The target was proteasome subunit alpha type-7-1B from Pterygota, the winged insects, possibly just one domain of it. The site consisted mostly of loops, including Gln66 and His67, Asp98 to Pro100, Glu137 and Asp138, and Tyr213 to Pro216, with Gly139 on a strand and Arg94 in a helix.

Target sequence: MSRFDESVNIYSDGHLLQVEYAQEAVRKGSTVGLRTKECVVLGVEKRAIDSLQIERTSRKIKKIDQHMAMTFAGLTADARVLVSRAQVEAQSHRLNFDRPASVEYITRYLARLKQTYTQSVARRPFGVSCLIGGFDEDGRPRLFQTDPSGIYYEWSANTTGRLGQTVNEYLEKNTAAISRTPDAASAMKHVVRALFTATSLDPASIELAVLRYWQPIEMVKPETLEYLLGVIKQEAVEEALTKAP

Starting nanobody sequence: DVQLVESGGGLVQAGGSLRVSCAASGRTSSIYIMGWFRQAPGKEREFVAAINWKYGRAYYADSVKGRFTISRDSAKNTVYLQMNSLKPEDTAVYYCAAGVSRAKLLAGQEDTYDYWGQGTQVTVSS

Computed backbone of the complex, before any changes:
């Protein structure tokens, strides 16, 4: 009885506060992922940064392997650890098995690591939600999301972080159009529209990457982002003008 | 342990068609990917097309998409490159290549391929 009560007391102030900090850190960012038959698109919000930080060299979409990338919402320091661990594990997998790791393998590896930290009194949870996208050896596009507790799911489209409900509503309302998306350009447009509901329309506030089977990961150029945002803004204006009172 | 022999090169007029073949022998059960590269005089060797041996998925350089088709005959351990609507800039030595390591992930990079043929000349006259 008293040991159970003491265990609850040990957890109640420090550990619960750390869990709340982890969850709050995740809520402050926005990620979007979209899987189509031909590509996986990852998008992430970049928050405005104090002029004392060198943010232009800091990427939130990280290459895990040639076929796999990850982005995140939450604490950047924690994300850096998880990216490093995923990169090492992907290399180890290729050494041990002479083939690339599946997207689910890396996702499960990260999920198990997070579970270990969630269940340990001596460690705090990772304050990061991860979105992992890529292609398996057979050419199947894959998209997974892990939460701070280490639960993970596969998705055709997913969002996490700040105003995630608003972005999820966009994805749900457009499920049919998203599933019929024929190419990377259309997929990018859906992801940018989803982010548009939750963030500023500044190209510098967004990172976007496209993954295609057997091709290098494409980090979308600012010029292309500007073009996409312009198209989306014009469509929004046109939709407002045709919406009859 | 994999030997590659190209055939079918030659001279063709612009707008014409040509089919090159590459027969693989030796430890062919280890082949994961087969591809075609080309090298014009004074230029670096460049990727043309590749095919995943097990799944049959094909990939093309942008400069040949819609004009070239790569295919395989797994019973004969042979890969083909059908080249249509040929242009003078397609003139090059065409090399067949085979990769056996599934750890390599990018079809357009030369280090993905472990074995190379001697090449076959394709010349497109204007």
């Amino acid at each position: 009885m008293s040991r159970f009560d003491e265990s609850v007391n040990i957890y109640s102030d420090g550990h619960l506060l750390q869990v709340e900090y982890a969850q709050e850190a995740v809520r402050k960012g926005s990620t979007v992922g979209l899987r189509t038959k031909e590509c996986v698109v990852l998008g992430v919000e970049k928050r405005a940064i104090d002029s004392l930080q060198i943010e232009r060299t800091s990427r939130k979409i990280k290459k895990i392997d040639q076929h796999m990338a990850m982005t995140f919402a939450g604490l950047t320091a924690d994300a850096r650890v998880l990216v490093s661990r995923a990169q090492v594990e992907a290399q180890s997998h290729r050494l041990n098995f002479d083939r690339p790791a599946s997207v689910e393998y890396i996702t499960r590896y990260l999920a198990r690591l997070k579970q270990t930290y969630t269940q340990s009194v001596a460690r705090r949870p990772f304050g990061v939600s991860c979105l992992i996208g890529g292609f398996d050896e057979d050419g199947r596009p894959r998209l997974f999301q892990t939460d701070p507790s280490g639960i993970y799911y596969e998705w055709s489209a997913n969002t996490t972080g700040r105003l995630g409900q608003t972005v999820n509503e966009y994805l749900e309302k457009n499920t049919a159009a998203i599933s019929r998306t024929p190419d990377a350009a259309s997929a990018m447009k859906h992801v940018v529209r989803a982010l548009f509901t939750a963030t500023s329309l500044d190209p510098a506030s967004i990172e976007l990457a496209v993954l295609r089977y057997w091709q290098p990961i494409e980090m979308v150029k600012p010029e292309t982002l500007e073009y996409l945002l312009g198209v989306i803004k014009q469509e929004a204006v046109e939709e407002a003008l045709t919406k009859a009172p | 342990d994999v030997q590659l022999v190209e055939s079918g090169g030659g001279l063709v007029q612009a707008g014409g068609s040509l089919r090159v073949s590459c027969a693989a022998s030796g430890r062919t059960s280890s082949i994961y990917i087969m591809g075609w590269f080309r090298q014009a005089p004074g230029k670096e060797r460049e990727f043309v097309a590749a095919i995943n041996w097990k799944y049959g998925r094909a990939y093309y350089a942008d400069s040949v998409k819609g004009r070239f088709t790569i295919s395989r005959d797994s019973a004969k351990n042979t890969v083909y490159l059908q080249m249509n609507s040929l242009k003078p800039e397609d003139t090059a030595v065409y090399y067949c290549a085979a990769g056996v390591s599934r750890a390599k992930l990018l079809a357009g990079q030369e280090d993905t391929y472990d074995y190379w043929g001697q090449g076959t000349q394709v010349t497109v006259s204007s």

Residues are numbered sequentially along each chain, not by an antibody scheme. None of these nanobodies was made or assayed; their structures and binding effects are all predictions.

In the starting design, which served as the first lead, the nanobody's Tyr32 and Ile33 in CDR1, Asn52 and Tyr59 in CDR2, and Ala107 in CDR3 gathered around the target's Trp214.

The first mutant changed leucine 105 to aspartate in CDR3, where the leucine rested against the target's Gln66, His67 and Pro100. It ranked lower than the starting design. No reliable bound arrangement emerged, but a short, charged side chain would probably be costly to bury against these residues.

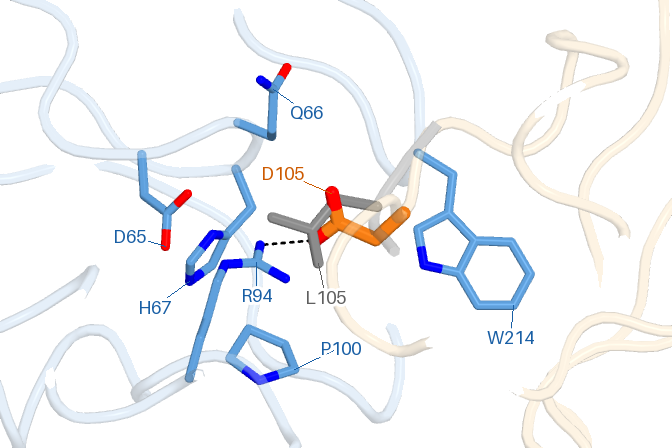
Leucine 105 to aspartate near the target's Gln66, His67 and Pro100, with the old side chain in gray, the new in orange and target residues in blue. The close-ups each come from a single predicted structure, whose polar contacts are dashed; the discussion ignores those that don't recur across predictions.

Two CDR2 replacements came next, arginine 57 to lysine and tyrosine 59 to arginine. Arg57 hydrogen-bonded to the target's Gly139 backbone and lay against Gly139 and Tyr213, while Tyr59 touched Tyr213 and Trp214. The pair was computed to be strongly favorable, and the mutant became the current lead. Lys57 kept the packing without that hydrogen bond, and Arg59 lay along Trp214 and Gln215. Arginine can pair well with an indole ring, though neither replacement was tested alone.

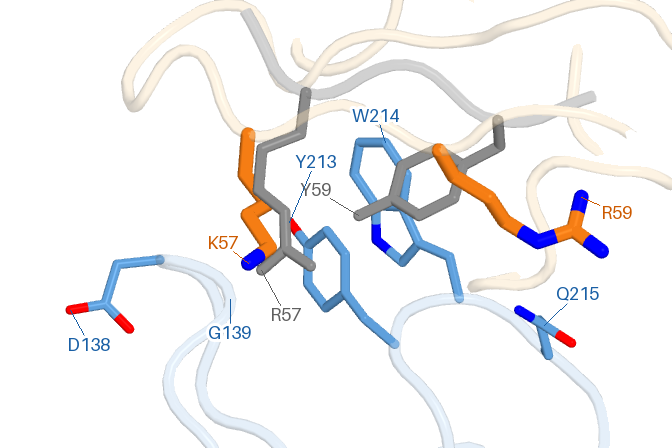
Arginine 57 to lysine and tyrosine 59 to arginine, with the target's Gly139, Tyr213, Trp214 and Gln215.

On that background, the next mutant took tyrosine 55 to alanine, removing a CDR2 ring that touched the target's Glu137 and Asp138. It ranked higher and took over as the current lead. Ala55 still met Asp138, and the nanobody's Tyr32 and Lys57 gained hydrogen bonds to the backbones of Glu137 and Lys37, respectively. The smaller residue may have let its neighbors settle closer.

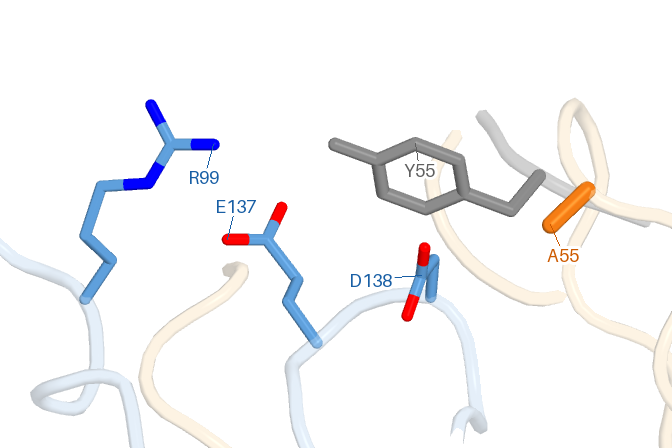
Tyrosine 55 to alanine beside the target's Glu137 and Asp138.

Changing alanine 55 to phenylalanine then put a ring where the methyl group had touched Asp138. This was computed to be unfavorable. Phe55 reached both Glu137 and Asp138, and the nanobody's Leu105 gained a backbone hydrogen bond to Gln66, but the newly acquired Tyr32 and Lys57 bonds disappeared. The ring's extra contact apparently did not repay that loss.

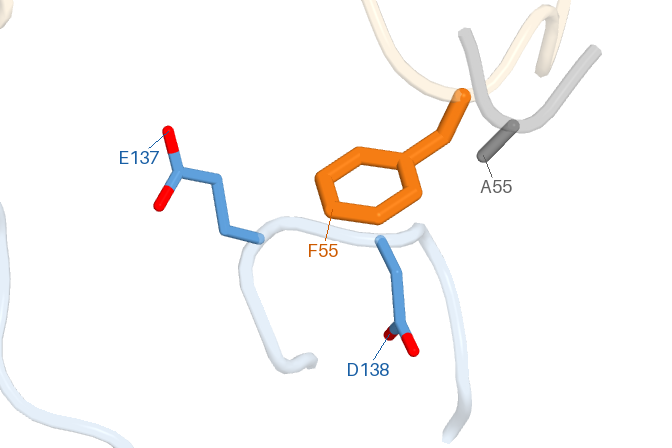
Alanine 55 to phenylalanine, with the target's Glu137 and Asp138.

Back in CDR3, leucine 105 to glycine removed the side chain lying on Gln66, His67 and Pro100. The mutant ranked far below the current lead. Gly105 only grazed Gln66, although the nanobody's Ala103 now reached Asp98 and its Leu106 reached Trp214. Together with the aspartate result, this suggested that the patch needed nonpolar bulk.

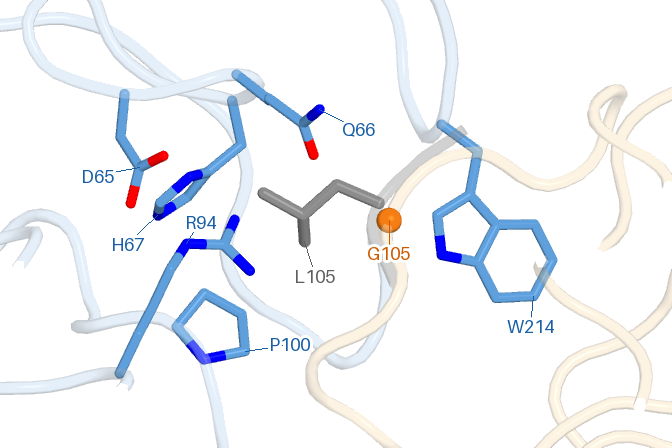
Leucine 105 to glycine near the target's Gln66, His67 and Pro100.

Another mutant combined alanine 55 to asparagine with alanine 107 to threonine. Ala55 touched Asp138, while Ala107 sat against Trp214 and shared a main-chain hydrogen bond with it. The combination was computed to be markedly unfavorable. Thr107 preserved those contacts and Asn55 bonded to the Asp138 backbone, but the nanobody lost the bonds from Asn52 to Glu137 and from Lys57 to Lys37, along with Leu105's packing on Gln66. Either larger residue could have shifted the loops.

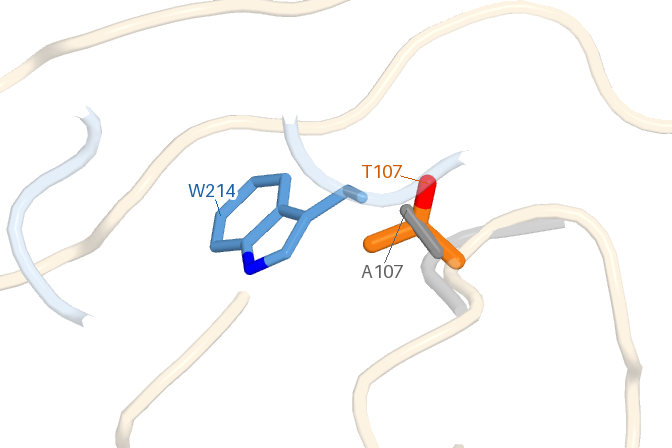
Alanine 107 to threonine beside the target's Trp214.

Arginine 59 to phenylalanine exchanged the side chain running along Trp214 and Gln215 for an aromatic ring. The result ranked much lower. Phe59 touched Tyr213 and Trp214, as the original tyrosine had, and Leu105 gained a backbone bond to Gln66. However, the nanobody's Tyr32 lost its hydrogen bonds to Glu137 and Trp214, and its Ala50 lost contact with Trp214. Flexible arginine probably accommodated the target's tryptophan better than a rigid ring did.

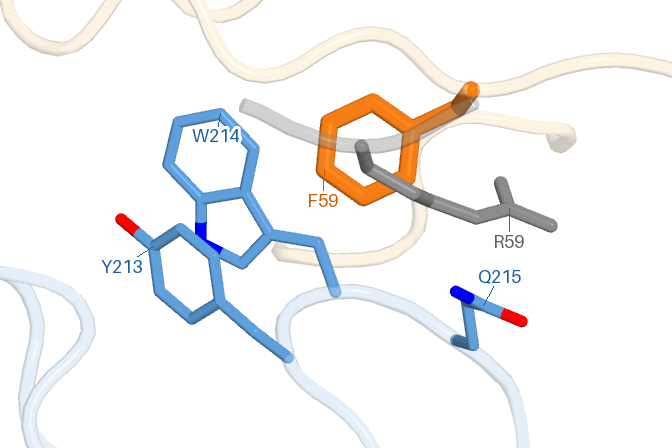
Arginine 59 to phenylalanine, with the target's Tyr213, Trp214 and Gln215.

Isoleucine 51 to histidine altered a CDR2 residue that only brushed Trp214. This replacement was computed to be highly unfavorable, and the complex could not be modelled with confidence. So slight a contact does not explain the result. Position 51 usually faces into a nanobody's core, so histidine may have disturbed the support for CDR2.

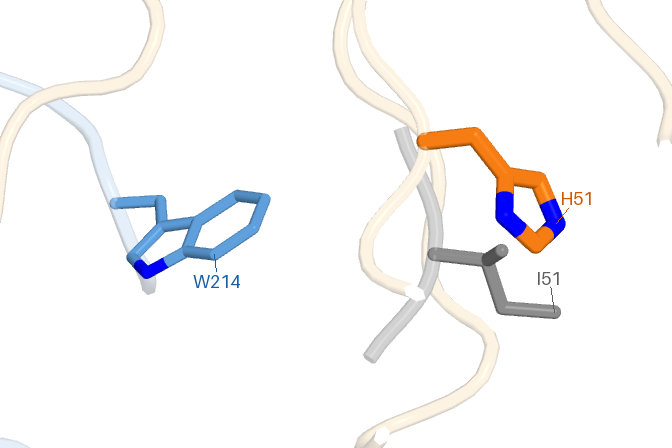
Isoleucine 51 to histidine near the target's Trp214.

The following mutant carried alanine 107 to phenylalanine, at the residue whose backbone paired with that of Trp214. It ranked far lower than the current lead. No dependable placement was found, plausibly because such a close main-chain approach left no room for a ring.

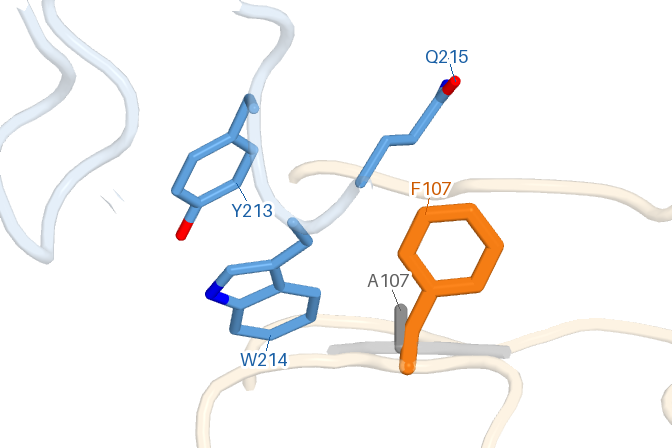
Alanine 107 to phenylalanine, with the target's Tyr213, Trp214 and Gln215.

Alanine 50 to leucine enlarged a CDR2 residue that also lay against Trp214. The computed effect was severely unfavorable. The binding mode became uncertain, and the leucine may have filled space that the tryptophan needed.

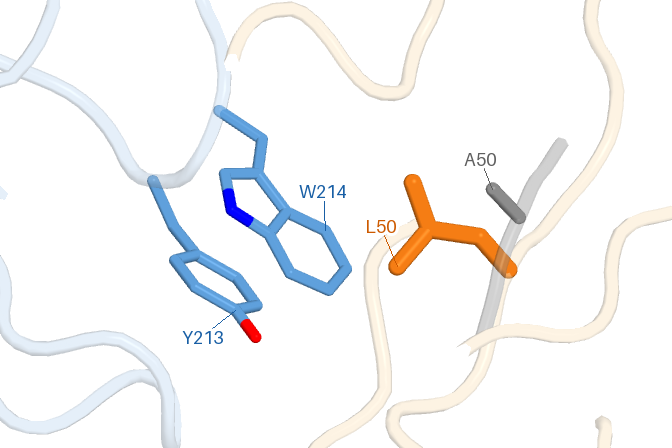
Alanine 50 to leucine beside the target's Tyr213 and Trp214.

Lysine 57 to isoleucine was then paired with alanine 103 to tyrosine. Lys57 bonded to the Lys37 backbone and touched Gly139 and Tyr213, while Ala103 in CDR3 made a backbone hydrogen bond to Arg94. This mutant ranked much lower. Tyr103 kept its bond and added packing on Arg94 and Asp98, whereas Ile57 kept its packing but could not bond to Lys37. The nanobody's Arg59 traded its Trp214 contact for a bond to the Tyr213 backbone, and Ala55 left Asp138. Losing the lysine's amino group may have mattered, but the two effects could not be separated.

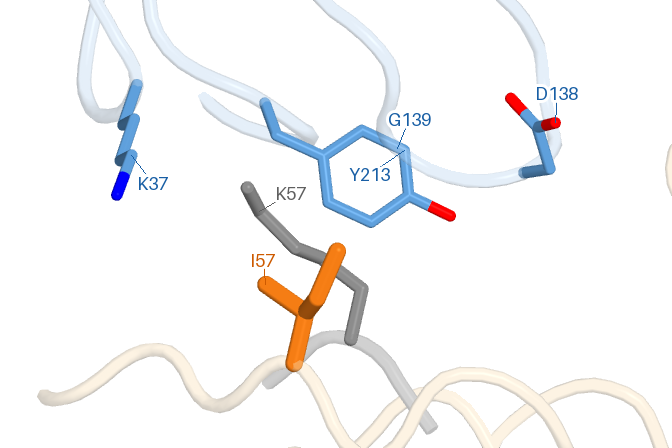
Lysine 57 to isoleucine, with the target's Lys37, Gly139 and Tyr213.

Alanine 103 to leucine, made alone, revisited the residue whose backbone bonded to Arg94. It was computed to be favorable and was carried into the current lead. Leu103 retained the bond and nestled against Arg94, Asp98 and Arg99. Although these residues are charged, their aliphatic portions probably offered a surface that alanine was too short to reach.

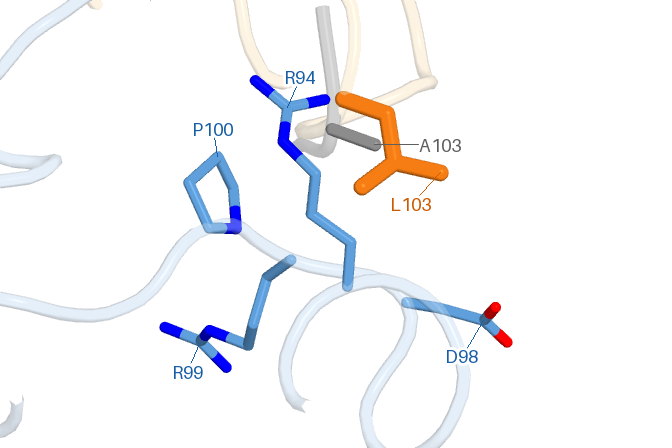
Alanine 103 to leucine among the target's Arg94, Asp98 and Arg99.

With Leu103 in place, alanine 55 to phenylalanine was tried again at the Asp138 contact. The ranking was essentially unchanged, and alanine stayed. Phe55 again touched Glu137 and Asp138, while Tyr32 lost its hold on Glu137 and Lys57 its bond to Lys37. The contacts do not explain why similar losses mattered less here, but the cost of a ring seemed to depend on the background.

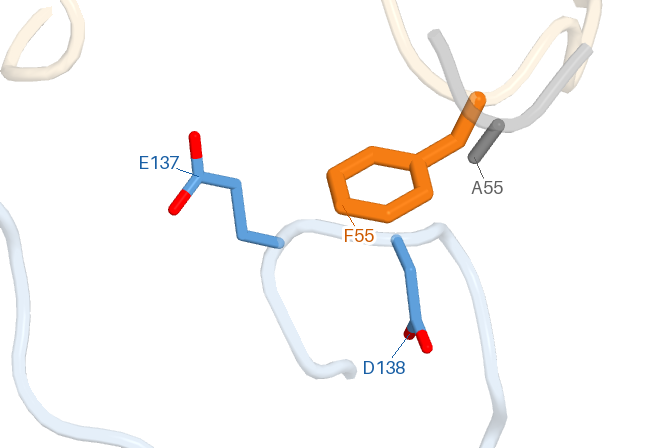
Alanine 55 to phenylalanine in the Leu103 background, beside the target's Glu137 and Asp138.

Arginine 102 to lysine changed a CDR3 residue that formed a salt bridge with Glu137 while lying against the like-charged Arg99. This was computed to be about neutral, so arginine remained. Lys102 reproduced both interactions, and the nanobody gained a bond from Arg59 to the Trp214 backbone and a contact between Leu103 and Pro100. Either positive side chain apparently served.

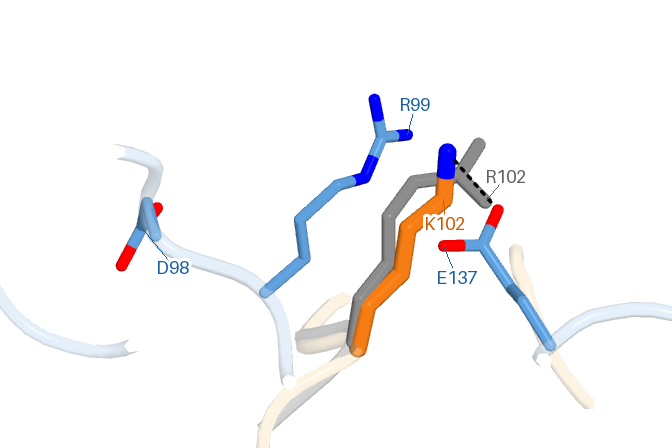
Arginine 102 to lysine, with the target's Arg99 and Glu137.

The best design overall carried tyrosine 55 to alanine, arginine 57 to lysine, tyrosine 59 to arginine and alanine 103 to leucine. It ranked far higher than the start, with a confidently predicted interface.

Final nanobody sequence: DVQLVESGGGLVQAGGSLRVSCAASGRTSSIYIMGWFRQAPGKEREFVAAINWKAGKARYADSVKGRFTISRDSAKNTVYLQMNSLKPEDTAVYYCAAGVSRLKLLAGQEDTYDYWGQGTQVTVSS

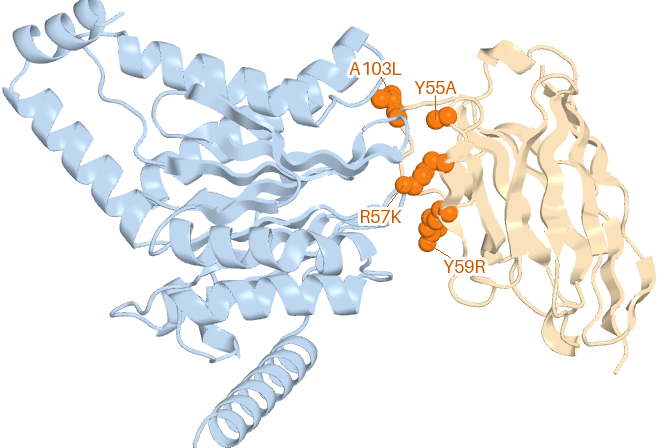
The final complex, with the target in pale blue, the nanobody in pale orange and the side chains that differ from the start as orange spheres.

Above all, the predictions favored a close fit around the target's Trp214, supplied by the nanobody's Tyr32, Ile33, Asn52 and Arg59, with small alanines at 50 and 107. They favored leucine at 105 against Gln66, His67 and Pro100, and at 103 against Arg94, Asp98 and Arg99. Lysine at 57 suited the Lys37 and Gly139 backbones, and either arginine or lysine at 102 paired with Glu137. Alanine was the safest choice at 55, where rings never ranked above it. The changes to avoid were added bulk at 50 or 107, phenylalanine at 59, histidine in place of Ile51, and aspartate or glycine at 105.